Mutational analysis of a nanobody designed against ComGF

The target was competence protein ComGF from Domibacillus aminovorans.

Target sequence: MFMACAASFPLLYDAAYRIVEASKSEKNTEWEIFIVQLRNELHQSSNWHISGGKLNYGVEGSITSISQYEDKLRRQINGQGHEVMLQNVKKATFALEGGKLYIHVTFQDGEEEGTSLYPFNQASS

Starting nanobody, numbered sequentially along the chain: QVQLVESGGGSVQAGGSLRLSCAASGTPLRLAGVGWFRQAPGKEREGVAALNGLGASSYYADSVKGRFTVSLDNAKNTVYLQMNSLKPEDTALYYCAASDYFSRRRFYPEYYEYWGQGTQVTVSA

Here is the predicted structure of the unmutated complex.
């Protein structure tokens, strides 16, 4: 007896496992929260692109941008707003290649964090 | 499929130099975390140098700092380890490793997903 839950369990396990492994490290917890929040929003987004060093994407008819402003990464909607997503940023870099979004941040203390994200939920395949 | 192939190992007299190469296929190293590791007989594998392709930053173990330099040739998708002022204690099997992640765990072998076969470096007194 195979259930739909059994077919989707590997995806949920993989996602939970990666989050748990990241949270067990002595890495910047603010970084991990940022990545979880970003991943969740990007799952519901479209038309990812990078221009002017900004990450841009569509959400429910609006264009959302994530970019560096001073020592922060901020989120703007249709070019407006100042929602702080990550603090103590020295330099942030975004790249989109091979269907993946790559994100790297150097913090003011010199430490670095980086990861990659998919534009679409891979489990839906 | 990601593959890493090391080359450039060999025998050299103390005080000499060697350059190791790590050519990659299946992943752009300019977007990856790349680590160089070494393992001498009877010892644990240890990190010697790391490069964050996207952030363009490099890190070194204290034992090789000032003598080893890591660099990236994006056009050839190849990372190099330039080893100068070699000592007998640098004798080891040298490995290249890569990951989509980059953090302060850069010298932990378990952090890296992809590994090369290793190339032997032997330094004679």
């Amino acid at each position: 007896m195979f259930m739909a839950c059994a077919a989707s369990f590997p995806l949920l396990y993989d996602a939970a496992y990666r989050i748990v492994e990241a949270s067990k490290s002595e890495k910047n917890t603010e970084w991990e929260i940022f990545i979880v929040q970003l991943r969740n929003e990007l799952h519901q987004s479209s038309n990812w692109h990078i221009s002017g060093g900004k990450l841009n994407y569509g959400v429910e008819g609006s264009i959302t941008s994530i970019s560096q402003y001073e020592d922060k990464l901020r989120r703007q909607i249709n070019g407006q707003g100042h929602e702080v997503m990550l603090q103590n940023v020295k330099k942030a870099t975004f790249a989109l290649e091979g269907g993946k979004l790559y994100i790297h941040v150097t913090f003011q203390d010199g430490e670095e964090e980086g990861t990659s994200l998919y534009p679409f939920n891979q489990a839906s395949s | 499929q990601v593959q890493l192939v090391e080359s450039g190992g060999g025998s050299v007299q103390a005080g000499g130099s060697l350059r190791l190469s790590c050519a990659a296929s299946g992943t752009p190293l300019r977007l990856a975390g790349v680590g160089w590791f070494r393992q001498a007989p009877g010892k644990e594998r240890e990190g010697v140098a790391a490069l964050n392709g996207l952030g363009a930053s490099s890190y070194y173990a204290d034992s090789v700092k000032g003598r080893f330099t890591v660099s990236l040739d994006n056009a050839k998708n190849t990372v190099y380890l330039q080893m100068n002022s070699l000592k007998p204690e640098d004798t080891a099997l040298y490995y290249c490793a890569a990951s989509d992640y980059f953090s302060r765990r850069r010298f932990y072998p378990e952090y890296y997903e992809y590994w090369g076969q290793g190339t032997q470096v032997t330094v004679s007194a």

All structures and binding effects described here, however plausible, were computed rather than measured.

In the first round, binder Gly55 to Trp (CDR2) with Ser103 to Ile (CDR3) probably lowered affinity, according to the model. Gly55 had grazed target His104 and Glu112, and Ser103 target Glu112 and Glu113. The variant could not be placed reliably. Either larger, hydrophobic side chain may have suited these polar surroundings poorly.

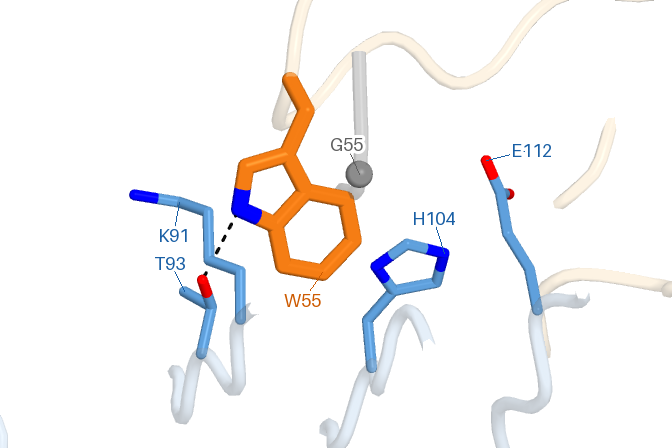
Gly55 to Trp near target His104 and Glu112, with the old side chain in gray, the new in orange and target residues in blue. Each close-up shows one of several predicted models, with close polar atoms joined by dashes; the text goes by what most predictions agree on, which may be fewer bonds.

The second variant combined Ser57 to His, Tyr101 to Asn and Arg106 to Phe, and its predicted affinity decreased. In the parent sequence, these binder residues had respectively hydrogen-bonded to target Glu112, packed against Thr115 and formed a salt bridge with Glu111. Three contacts along one target strand were thus put at risk, and no dependable pose emerged.

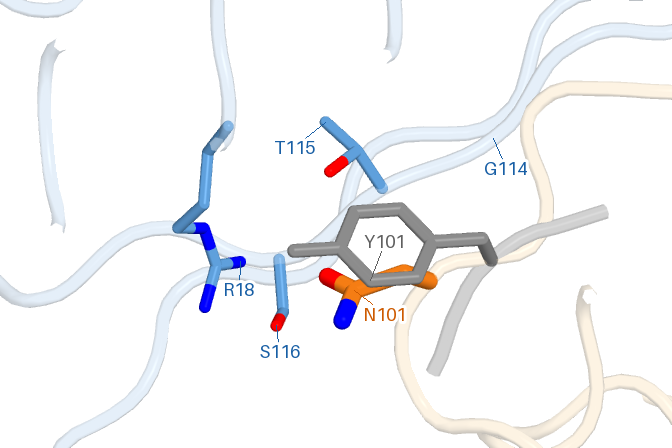
Tyr101 to Asn, overlaid on the earlier pose, near target Gly114, Thr115 and Ser116.

In round three, the computed effect of Leu31 to Trp, Leu54 to Asp and Tyr59 to Val on binding was negative. Both binder leucines had rested against target Tyr102, while Tyr59 had hydrogen-bonded to target Glu112. The new arrangement was uncertain, but added bulk, a charge replacing a greasy contact or the missing hydroxyl could each have contributed.

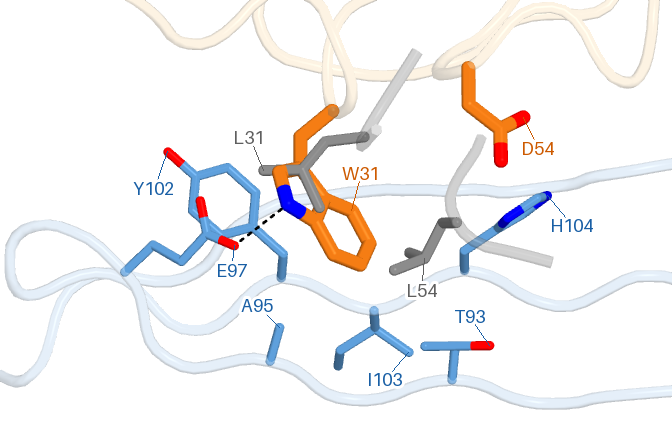
Leu31 to Trp and Leu54 to Asp near target Glu97, Tyr102 and His104.

Relative to the parent sequence, Arg106 to Leu lowered predicted affinity in round four. Leucine could not replace the salt bridge between this CDR3 arginine and target Glu111, and the model found no convincing complex. As the mutation stood alone, it suggested that this charge pair mattered.

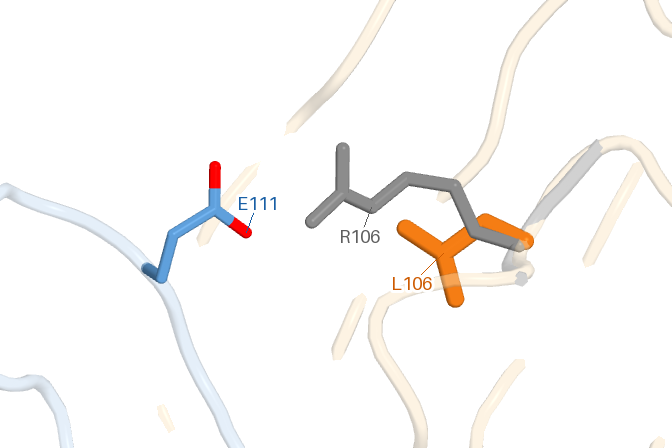
Arg106 to Leu, overlaid on the earlier pose, beside target Glu111.

The complex modeled in round five suggested that Leu29 to Gly, in CDR1, tightened binding. The leucine had made no stable contact, and the glycine only brushed target Tyr102. Binder Arg30, however, gained packing and a backbone hydrogen bond with Tyr102, and Leu54 reached target Gly114. Binder Leu31 lost its packing on target Glu97 and Tyr102, and Asp100 a hydrogen bond to target Ser116. Glycine perhaps let the loop settle differently. This variant became the parent sequence.

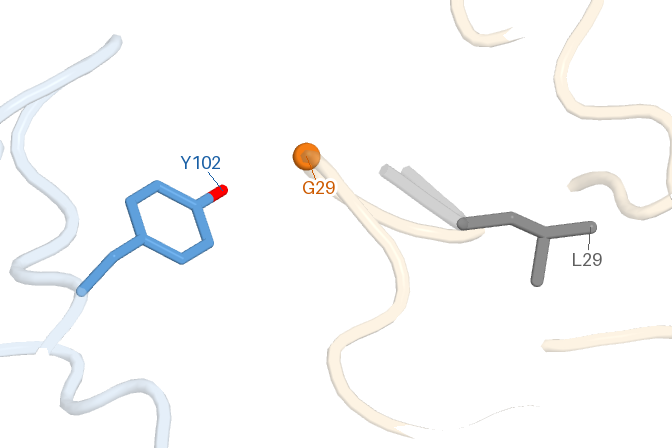
Leu29 to Gly near target Tyr102, with the old binder overlaid on the new pose.

By the model's estimate, Asp100 to Tyr greatly reduced affinity in round six. This CDR3 aspartate had formed a salt bridge with target Lys100 and backbone hydrogen bonds with target Ser116. No reliable pose remained. Tyrosine removed the charge, and its ring may have disturbed the backbone pairing.

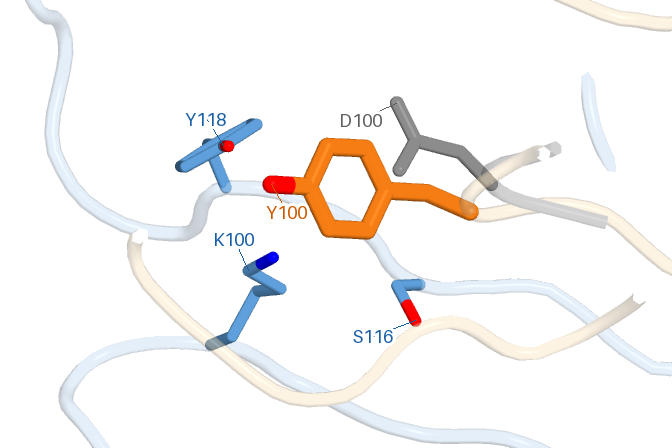
Asp100 to Tyr near target Lys100, Ser116 and Tyr118.

In round seven, the variant carrying Asn52 to Asp, Gly55 to Ser and Tyr101 to Ser rose in predicted affinity. Binder Ser55 packed against target His104 and hydrogen-bonded to Glu112, while binder Ser101 added a hydrogen bond to the existing packing on target Thr115. Binder Asp52 kept its bond to His104 but exchanged the one to Glu112 for a close approach of like charges, and Leu54 lost contact with Thr115. The new hydroxyl bonds may have outweighed these costs, although no mutation was isolated. All three were carried forward.

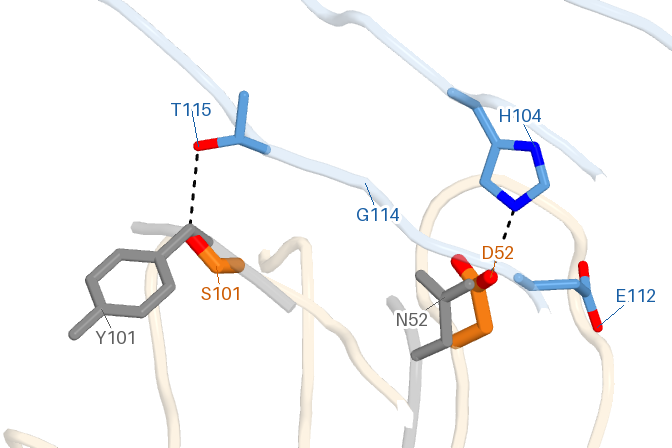
Asn52 to Asp and Tyr101 to Ser near target His104, Glu112 and Thr115.

Ser103 to His had a positive predicted effect in round eight. Like the serine, the histidine lightly touched target Glu112 and Glu113, but it also reached Trp31 and Glu32 on a target helix. Binder Phe102 gained packing on Glu112, while Arg105 lost a salt bridge to Glu32. These modest changes did not clearly explain the gain, but the histidine was retained.

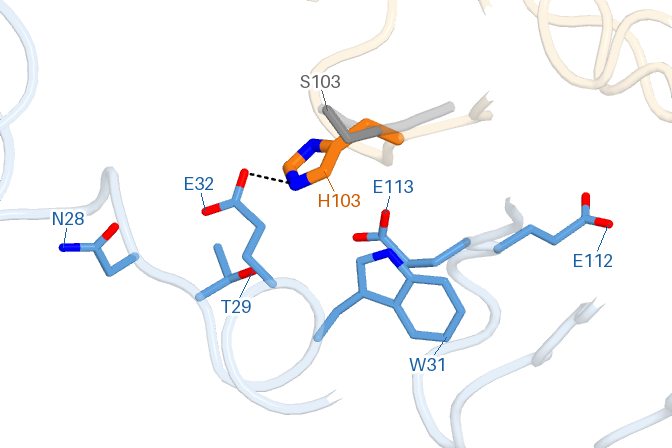
Ser103 to His among target Trp31, Glu32, Glu112 and Glu113.

Against the updated parent sequence, Leu54 to Trp lowered computed affinity in round nine. The tryptophan still lay against target Tyr102 and His104 and added Thr93 and Ala95, but it gave up Gly114, and binder Ser55 no longer packed on His104. The larger ring apparently spoiled the local fit despite touching more residues.

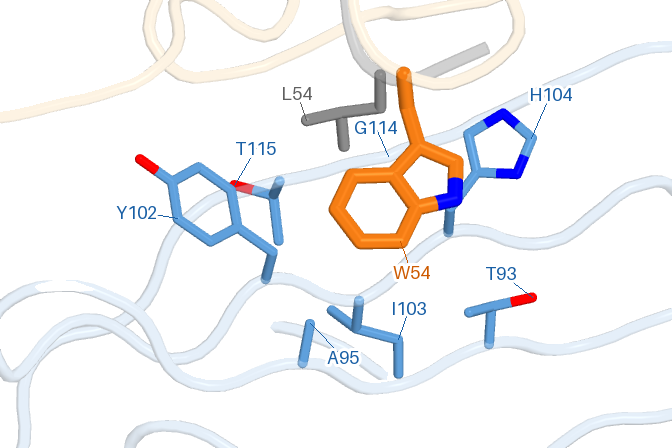
Leu54 to Trp near target Thr93, Ala95, Tyr102 and His104.

Modeling in round ten suggested that Leu54 to His, Arg104 to Ser and Arg106 to Lys together loosened binding greatly. Binder Arg104 had formed salt bridges with target Asp109 and Glu113, which serine could not reproduce. The Leu54 packing and the Arg106 pairing with target Glu111 were also altered, and without a trustworthy pose their contributions could not be separated.

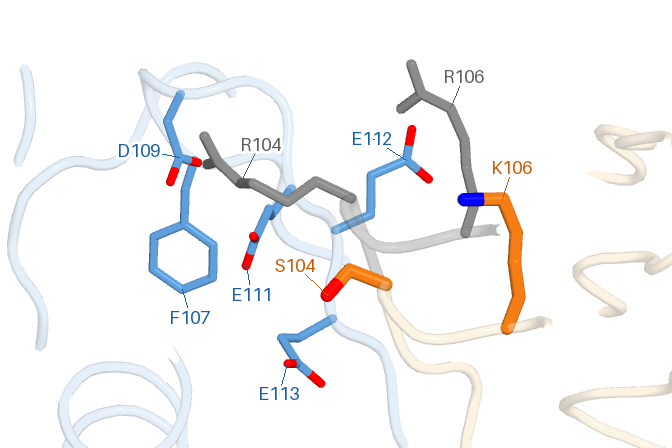
Arg104 to Ser and Arg106 to Lys near target Asp109, Glu111 and Glu113.

In round eleven, the model indicated that Ser101 to Glu probably lowered affinity. The binder glutamate still packed against target Thr115 but lacked the serine's hydrogen bond, suggesting that a short hydroxyl side chain suited this threonine better than a long acidic one.

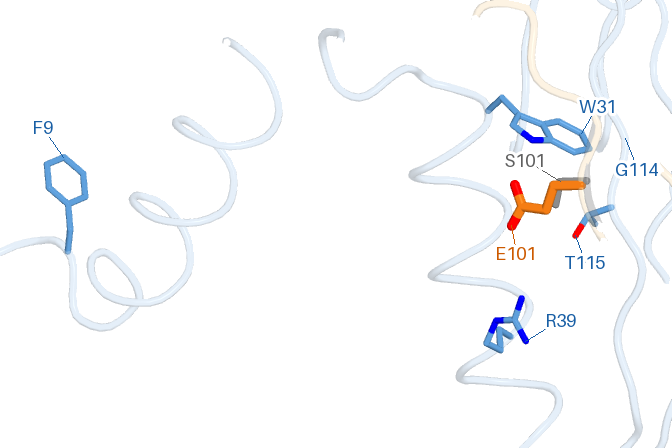
Ser101 to Glu near target Gly114 and Thr115.

The round twelve variant, Leu54 to Lys with Arg104 to Lys, fell sharply in predicted affinity, and its placement was unresolved. Lysine at binder position 104 preserved the charge but lacked the broad guanidinium group suited to bridging target Asp109 and Glu113. The other lysine introduced a charge where leucine had packed against target Tyr102 and His104. Either could have been responsible.

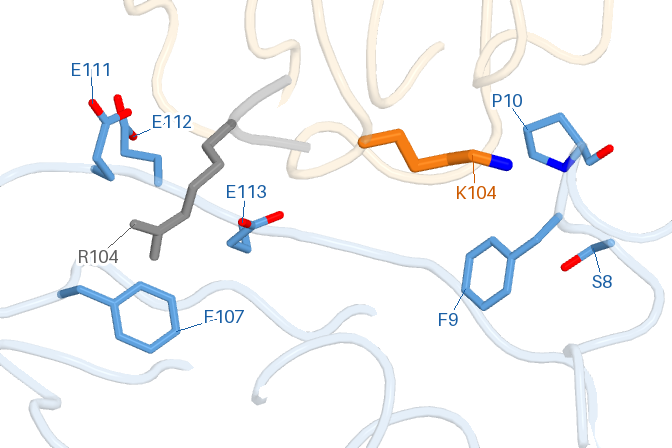
Arg104 to Lys, overlaid on the earlier pose, near target Glu111, Glu112 and Glu113.

In round thirteen, the computed effect of Asp52 to Glu was strongly negative. The longer CDR2 side chain packed against target His104 instead of hydrogen-bonding to it, and stayed near the like-charged Glu112. The pose shifted: binder Leu54 moved from target Gly114 to Thr93, Ser55 lost its packing on His104, and Arg104 lost target Asp109. A new backbone bond from binder Arg30 to target Lys100 did not compensate. One extra methylene seemed too much here.

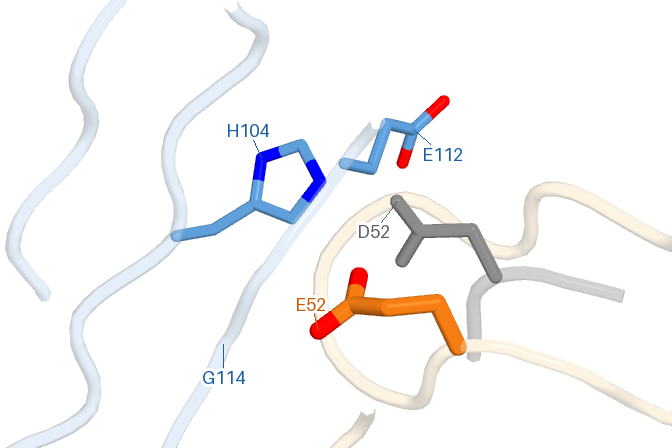
Asp52 to Glu near target His104, Glu112 and Gly114.

With the parent sequence as the baseline, Val34 to Leu and Tyr108 to Arg raised predicted affinity in round fourteen. Neither original residue had contacted the target consistently, nor did binder Leu34 in CDR1. Arg108 in CDR3, however, formed a salt bridge with Glu26 in a target loop. This was the likelier cause, though an indirect effect of Leu34 remained possible. Both mutations entered the parent sequence.

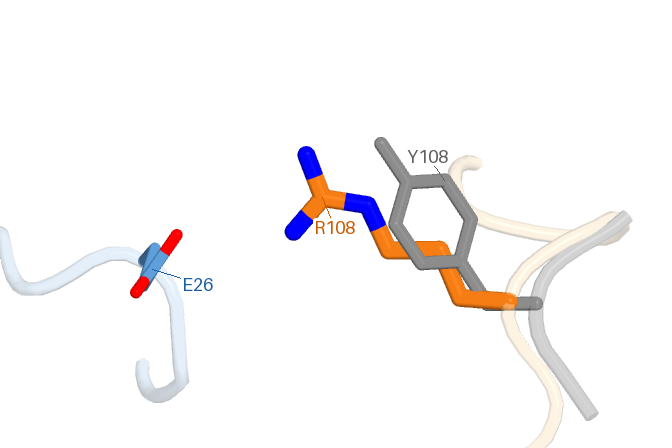
Tyr108 to Arg beside target Glu26.

The model for round fifteen suggested that Pro28 to Arg, Ser57 to Pro and Tyr59 to Phe loosened binding considerably. Binder Pro28 had packed against target Tyr118, and Ser57 and Tyr59 had both hydrogen-bonded to target Glu112. No credible pose was obtained, but the removal of both hydroxyls offered one plausible explanation.

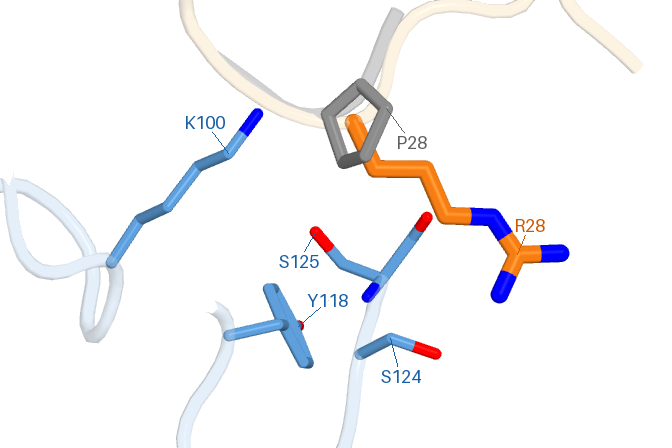
Pro28 to Arg, overlaid on the earlier pose, near target Lys100 and Tyr118.

In round sixteen, Asp52 to Glu, Phe102 to Ser and Tyr111 to Asn probably reduced affinity greatly, according to the model, which could not position the variant confidently. Binder Phe102 had packed against target Glu112 and paired its backbone with Gly114, while binder Tyr111 had packed against and hydrogen-bonded to target Glu32. Because Glu52 alone had already been very costly, the need for either aromatic ring remained unsettled.

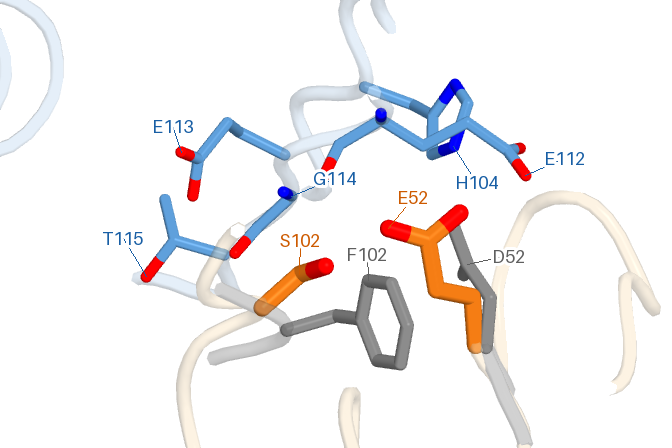
Phe102 to Ser and Asp52 to Glu, overlaid on the earlier pose, near target His104, Glu112 and Gly114.

The best design was therefore that of round fourteen, which had a confidently modeled interface and was predicted to bind far better than the starting nanobody. It carried Leu29 to Gly, Val34 to Leu, Asn52 to Asp, Gly55 to Ser, Tyr101 to Ser, Ser103 to His and Tyr108 to Arg.

Final sequence: QVQLVESGGGSVQAGGSLRLSCAASGTPGRLAGLGWFRQAPGKEREGVAALDGLSASSYYADSVKGRFTVSLDNAKNTVYLQMNSLKPEDTALYYCAASDSFHRRRFRPEYYEYWGQGTQVTVSA

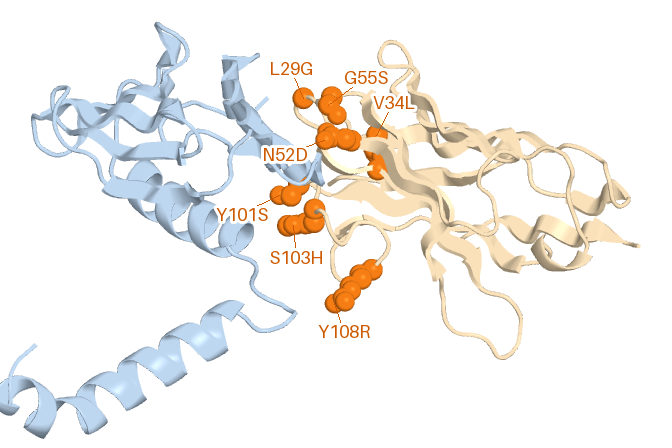
The final complex, with the target in pale blue, the binder in pale orange and side chains differing from the start as orange spheres.

Overall, the predictions favored a binder that followed the target strand from Glu111 to Ser116 and complemented its acidic surroundings. In CDR3, this meant backbone pairing through Asp100 and Phe102, a small hydroxyl at 101 for target Thr115, and arginines at 104, 106 and 108 for target Asp109 and Glu113, Glu111, and Glu26, respectively. Binder His103 and Tyr111 met target Glu32. In CDR2, the favored arrangement placed hydroxyls at 55, 57 and 59 around target Glu112, a short hydrogen-bonding residue at 52 beside target His104, and leucine at 54 against target Tyr102 and His104. In CDR1, glycine was preferred over leucine at 29, with Arg30 lying against target Tyr102. Single mutations argued against tryptophan at binder position 54, tyrosine at 100, glutamate at 52 or 101, and leucine at 106. Combined mutations cautioned, less conclusively, against replacing Arg104 or removing the hydroxyls facing target Glu112.